Mutations in an antibody Fv against thioredoxin

The target is bacterial thioredoxin: MSDLIKHATEKTFEAEVLKSELPVLVDYWAPWCGPCKAIAPLLEEASRDYEGRIHVVKVDVQDHPEVAAKFGIRGIPTLMVFKNGEAVATKVGAVNKTQLTGFIDESI

The starting Fv, with its heavy chain (HC) and light chain (LC) each numbered sequentially: VH: QVQLQQSGPRLVRPSQTLSLTCAISGDSVSDSVVEWSWIRQSPSRGLEWLGRTFYMNPWDDDYAVSVKSRITVNPDTSRNQFTLQLNSVTPEDTALYYCARGTYSETFSSPYFDYWGQGTLVTVSS VL: QSALTQPASVSGSPGQSITISCTGTSSDGIFRDYVSWYQQHPDKAPKVLLYEATKRASGVSSRFSGSKSGNTASLTISGLQAEDQADYHCSSPGRDPLIVFGGGTKLTVL

All structures and changes in binding described here are computed predictions, unconfirmed by experiment.

Q: What does HC Arg52→Leu do in CDR-H2?

A: It ranks far worse than the start, which remains the running best. Arginine hydrogen-bonds to the backbone of target Trp32, despite lying near the like charge of target Lys37. Leucine makes no lasting contact, and the salt bridge from HC Asp60 to that lysine also disappears. These polar links probably outweigh any relief from repulsion.

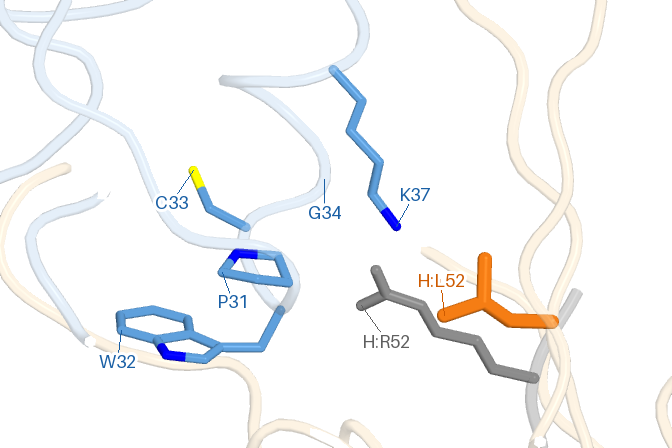
HC Arg52→Leu near target Trp32 and Lys37, with the old side chain gray, the new one orange and target residues blue. Throughout, dashed lines are the polar contacts of just the one model drawn; the text counts only contacts that most of the models share.

Q: How does LC Ile30→Thr fare in CDR-L1?

A: The rank is about the same, so isoleucine stays. It rests against target Pro65, which the smaller threonine only grazes, and LC Phe31 loses contact with target Trp32. Neither contact appears decisive.

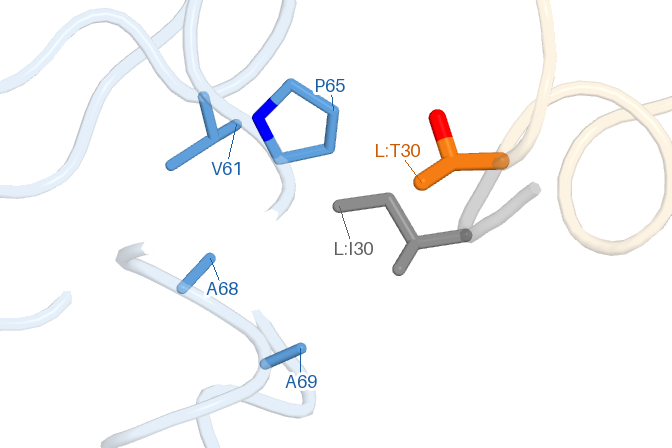
LC Ile30→Thr beside target Val61 and Pro65.

Q: What follows from HC Phe108→Trp in CDR-H3?

A: This mutation ranks better and gives a new running best. Phenylalanine lies against target Arg74 and Gly75, while tryptophan covers both and reaches target Ile76. The broader ring may fit this loop more fully, though that alone does not show that bulk is needed.

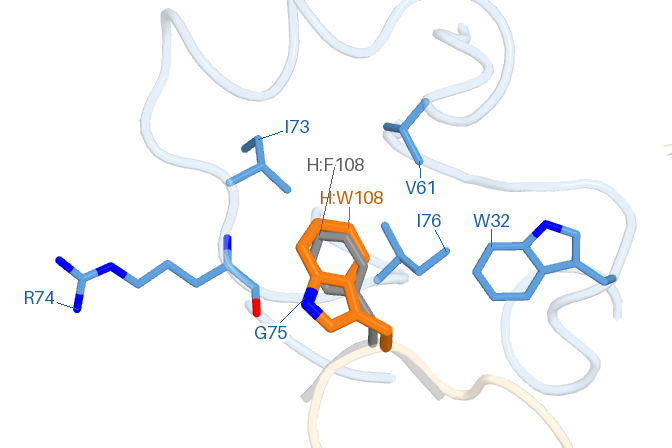
HC Phe108→Trp along target Arg74, Gly75 and Ile76.

Q: And LC Leu98→Gly, in CDR-L3?

A: It ranks far worse and is dropped. Leucine nestles against target Pro31 and Trp32, whereas glycine scarcely reaches the tryptophan. HC Trp108 also loses contact with target Arg74, which gains a salt bridge to LC Asp33. That bridge apparently cannot make up for the lost packing.

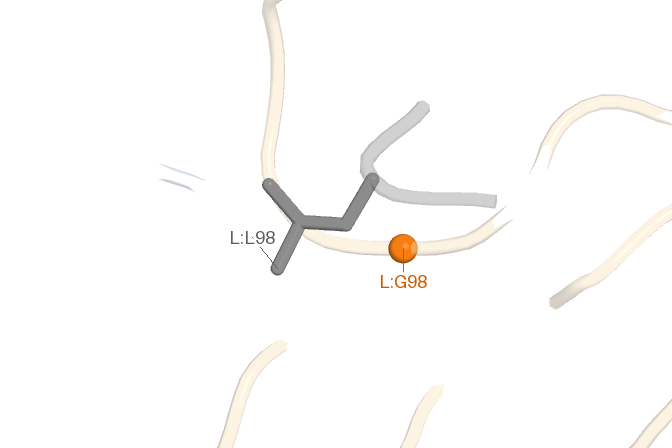
LC Leu98→Gly, with the old binder overlaid on the new pose.

Q: What happens with HC Ser109→Ile in CDR-H3?

A: The design ranks far worse, and serine is retained. Serine sits against target Pro35 and hydrogen-bonds to the backbone of target Ile76. Isoleucine only brushes target Trp32 and Ile76, and HC Trp108 no longer packs against the latter. A branched side chain that cannot hydrogen-bond seems poorly suited here.

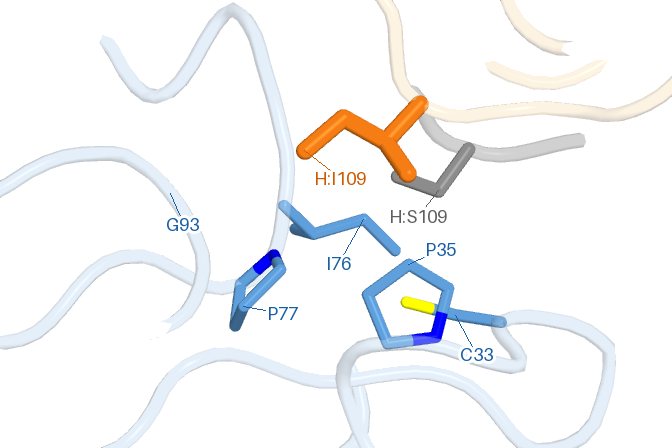
HC Ser109→Ile near target Pro35 and Ile76.

Q: How does HC Trp108→Asn compare?

A: It ranks roughly level with the running best, which keeps tryptophan. Packing along target Arg74, Gly75 and Ile76 dwindles to a faint touch on the last. The contacts do not explain why this costs so little, and they caution against crediting tryptophan's earlier gain to size alone.

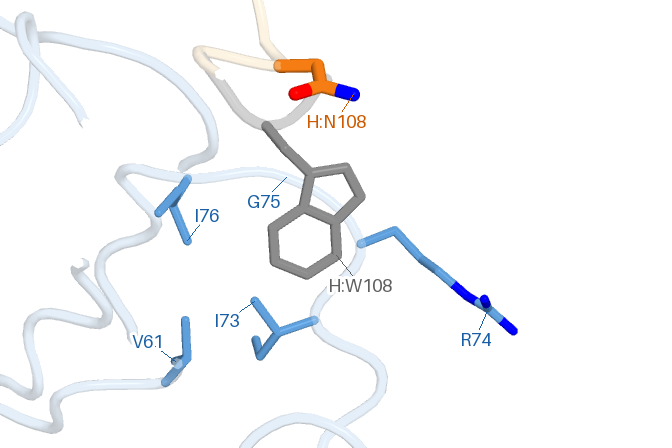
HC Trp108→Asn beside target Arg74, Gly75 and Ile76.

Q: What is the effect of HC Pro111→Tyr, further along CDR-H3?

A: The rank hardly moves, and proline stays. Tyrosine packs against target Trp32, which proline only skims, and HC Tyr104 gains contacts with target Trp32 and Gly34. However, HC Ser110 loses target Trp32, while HC Trp108 trades target Arg74 and Ile76 for Pro35. The gains and losses may cancel.

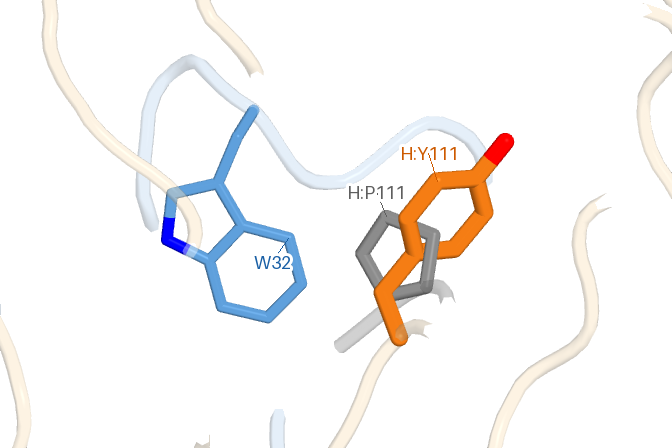
HC Pro111→Tyr at target Trp32, with the old binder overlaid on the new pose.

Q: Where does HC Ser109→Asn rank?

A: It ranks better and is carried forward. Like serine, asparagine meets target Pro35 and hydrogen-bonds to the backbone of target Ile76. Elsewhere, HC Pro111 settles against target Trp32 and LC Ile30 against target Val61. The slightly longer polar side chain may preserve the bond while letting other residues sit closer.

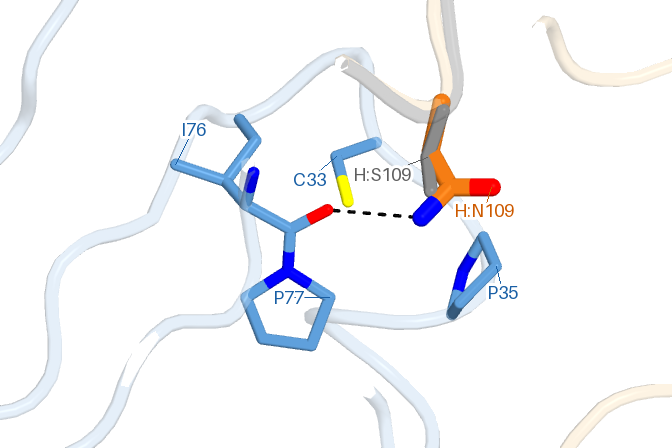
HC Ser109→Asn near target Pro35 and Ile76.

Q: What comes of LC Asp28→Ser in CDR-L1?

A: Its rank is much the same, so it is not kept. Aspartate leans on target Pro65, which serine hardly reaches, and LC Ile30 loses target Val61. This patch seems to tolerate looser packing.

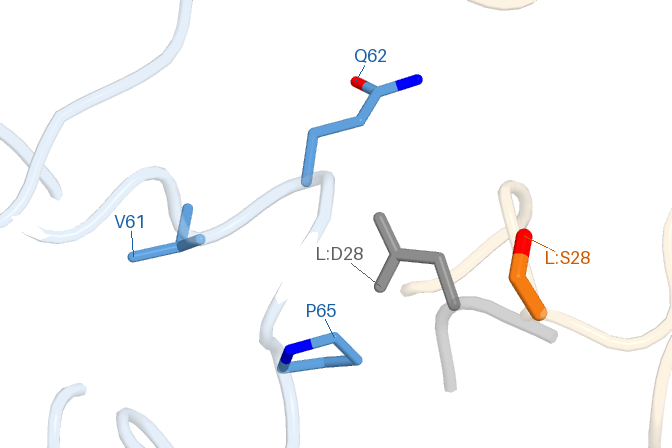
LC Asp28→Ser beside target Val61, Gln62 and Pro65.

Q: And the neighbouring mutation, LC Gly29→Gln?

A: This trial ranks about level, leaving glycine in place. Neither residue makes a sustained contact with the target, so the added amide presumably finds no partner there. LC Ile30 again loses target Val61 at no evident cost.

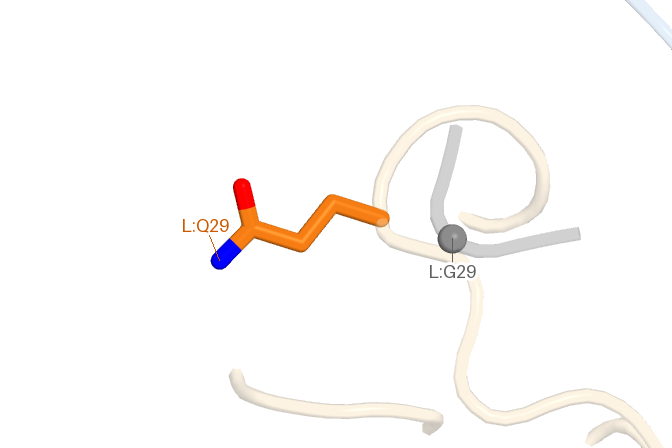
A close-up of LC Gly29→Gln.

Q: How does the design respond to HC Asn109→Tyr?

A: It ranks worse, so asparagine stays. Tyrosine keeps contact with target Pro35, adds target Trp32 and Cys33, and hydrogen-bonds to that tryptophan's backbone. Its bond to target Ile76 now runs backbone to backbone. The pose shifts, HC Arg52 loses a hydrogen bond to the backbone of target Pro31, and HC Tyr104 leaves target Gly34. Accommodating the ring probably costs more than the new contacts return.

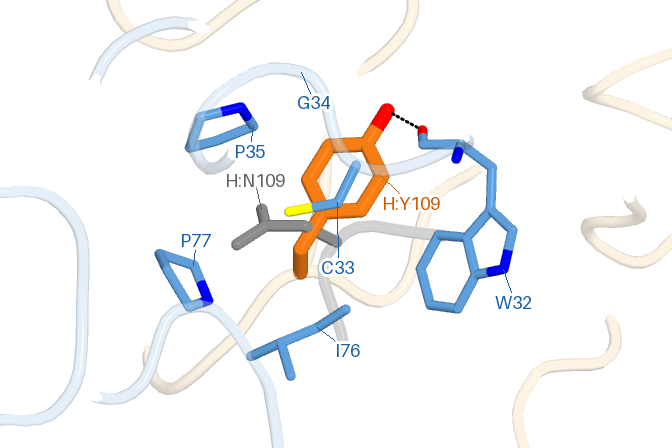
HC Asn109→Tyr among target Trp32, Cys33, Pro35 and Ile76.

Q: What about LC Tyr34→Leu in CDR-L1?

A: Leucine ranks better and joins the running best. Both side chains lie against target Trp32, and the new contact appears elsewhere, as a hydrogen bond from HC Trp108 to the backbone of target Arg74. The benefit may be indirect, with the smaller residue giving CDR-H3 room to settle.

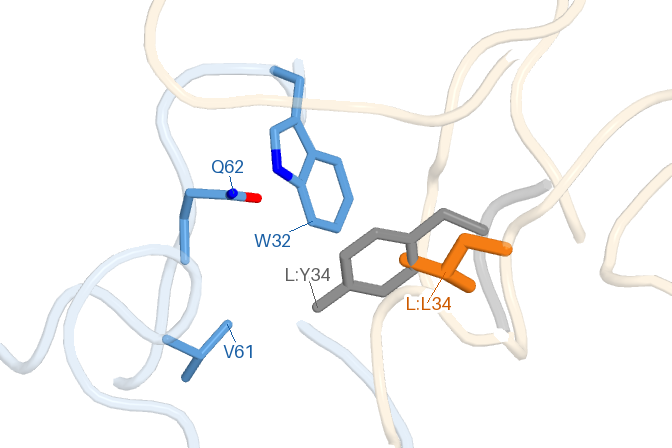
LC Tyr34→Leu near target Trp32, Val61 and Gln62.

Q: What does HC Asn109→Phe do?

A: It ranks far worse and is set aside. Phenylalanine presses against target Pro35, Ile76 and Pro77 but lacks asparagine's hydrogen bond to the Ile76 backbone, and HC Tyr104 loses target Gly34. As with isoleucine, the missing bond is a likely cause.

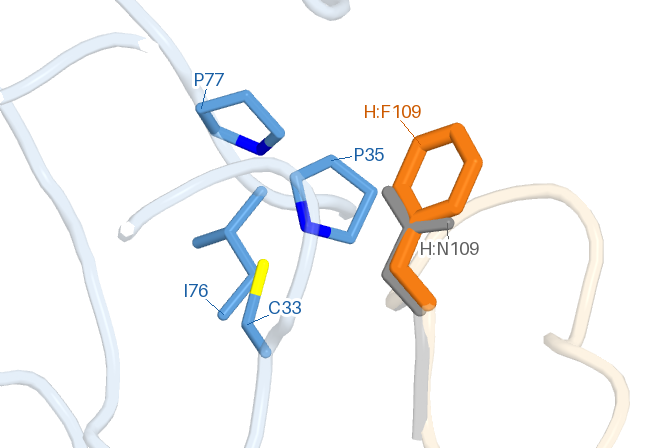
HC Asn109→Phe beside target Pro35, Ile76 and Pro77.

Q: How does LC Asp28→Met fare?

A: There is little change in rank, and aspartate remains. It touches target Pro65 but also sits near the negative charge of target Glu66. Methionine has no persistent contact, so lost packing and relieved repulsion may balance, or both may be minor.

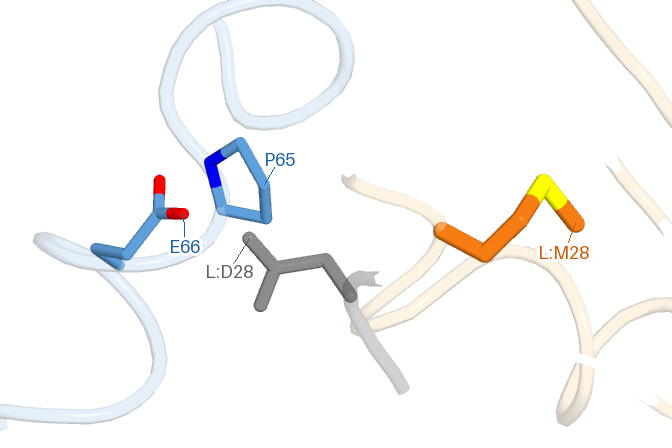
LC Asp28→Met near target Pro65 and Glu66.

Q: What results from LC Phe31→Tyr in CDR-L1?

A: The two rank about equally, and phenylalanine is kept. Both rings rest on target Gln62, and tyrosine adds hydrogen bonds to its backbone and side chain. These may merely replace bonds to water.

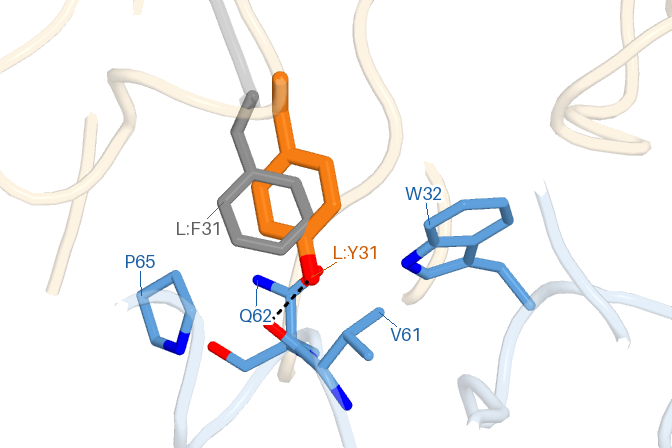
LC Phe31→Tyr beside target Val61, Gln62 and Pro65.

The overall best design carries HC Phe108→Trp, HC Ser109→Asn and LC Tyr34→Leu. It ranks far better than the start, and its interface is predicted with confidence.

Its sequence: VH: QVQLQQSGPRLVRPSQTLSLTCAISGDSVSDSVVEWSWIRQSPSRGLEWLGRTFYMNPWDDDYAVSVKSRITVNPDTSRNQFTLQLNSVTPEDTALYYCARGTYSETWNSPYFDYWGQGTLVTVSS VL: QSALTQPASVSGSPGQSITISCTGTSSDGIFRDLVSWYQQHPDKAPKVLLYEATKRASGVSSRFSGSKSGNTASLTISGLQAEDQADYHCSSPGRDPLIVFGGGTKLTVL

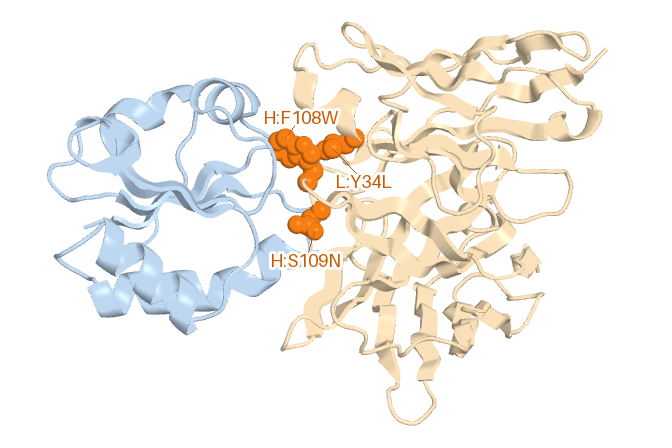
The final complex, with the target pale blue, the binder pale orange, and HC Trp108, HC Asn109 and LC Leu34 as orange spheres.

The predictions favor a binder that surrounds target Trp32 with nonpolar packing and hydrogen-bonds to the nearby target backbone. Leucine suits both LC 34 and LC 98, while arginine at HC 52 reaches the backbone of target Pro31 and Trp32. HC 109 does best with a compact polar side chain that bonds to target Ile76, asparagine ahead of serine. Tryptophan is preferred to phenylalanine at HC 108, although asparagine ranks similarly to tryptophan. Salt bridges from HC Asp60 and Asp62 to target Lys37, and from LC Arg95 to target Asp63, also feature in the model, but no trial tests them directly.

The predictions disfavor leucine at HC 52, glycine at LC 98, and isoleucine or aromatic rings at HC 109. They are largely indifferent to the mutations tried from LC 28 to LC 31, even when hydrogen bonds are added.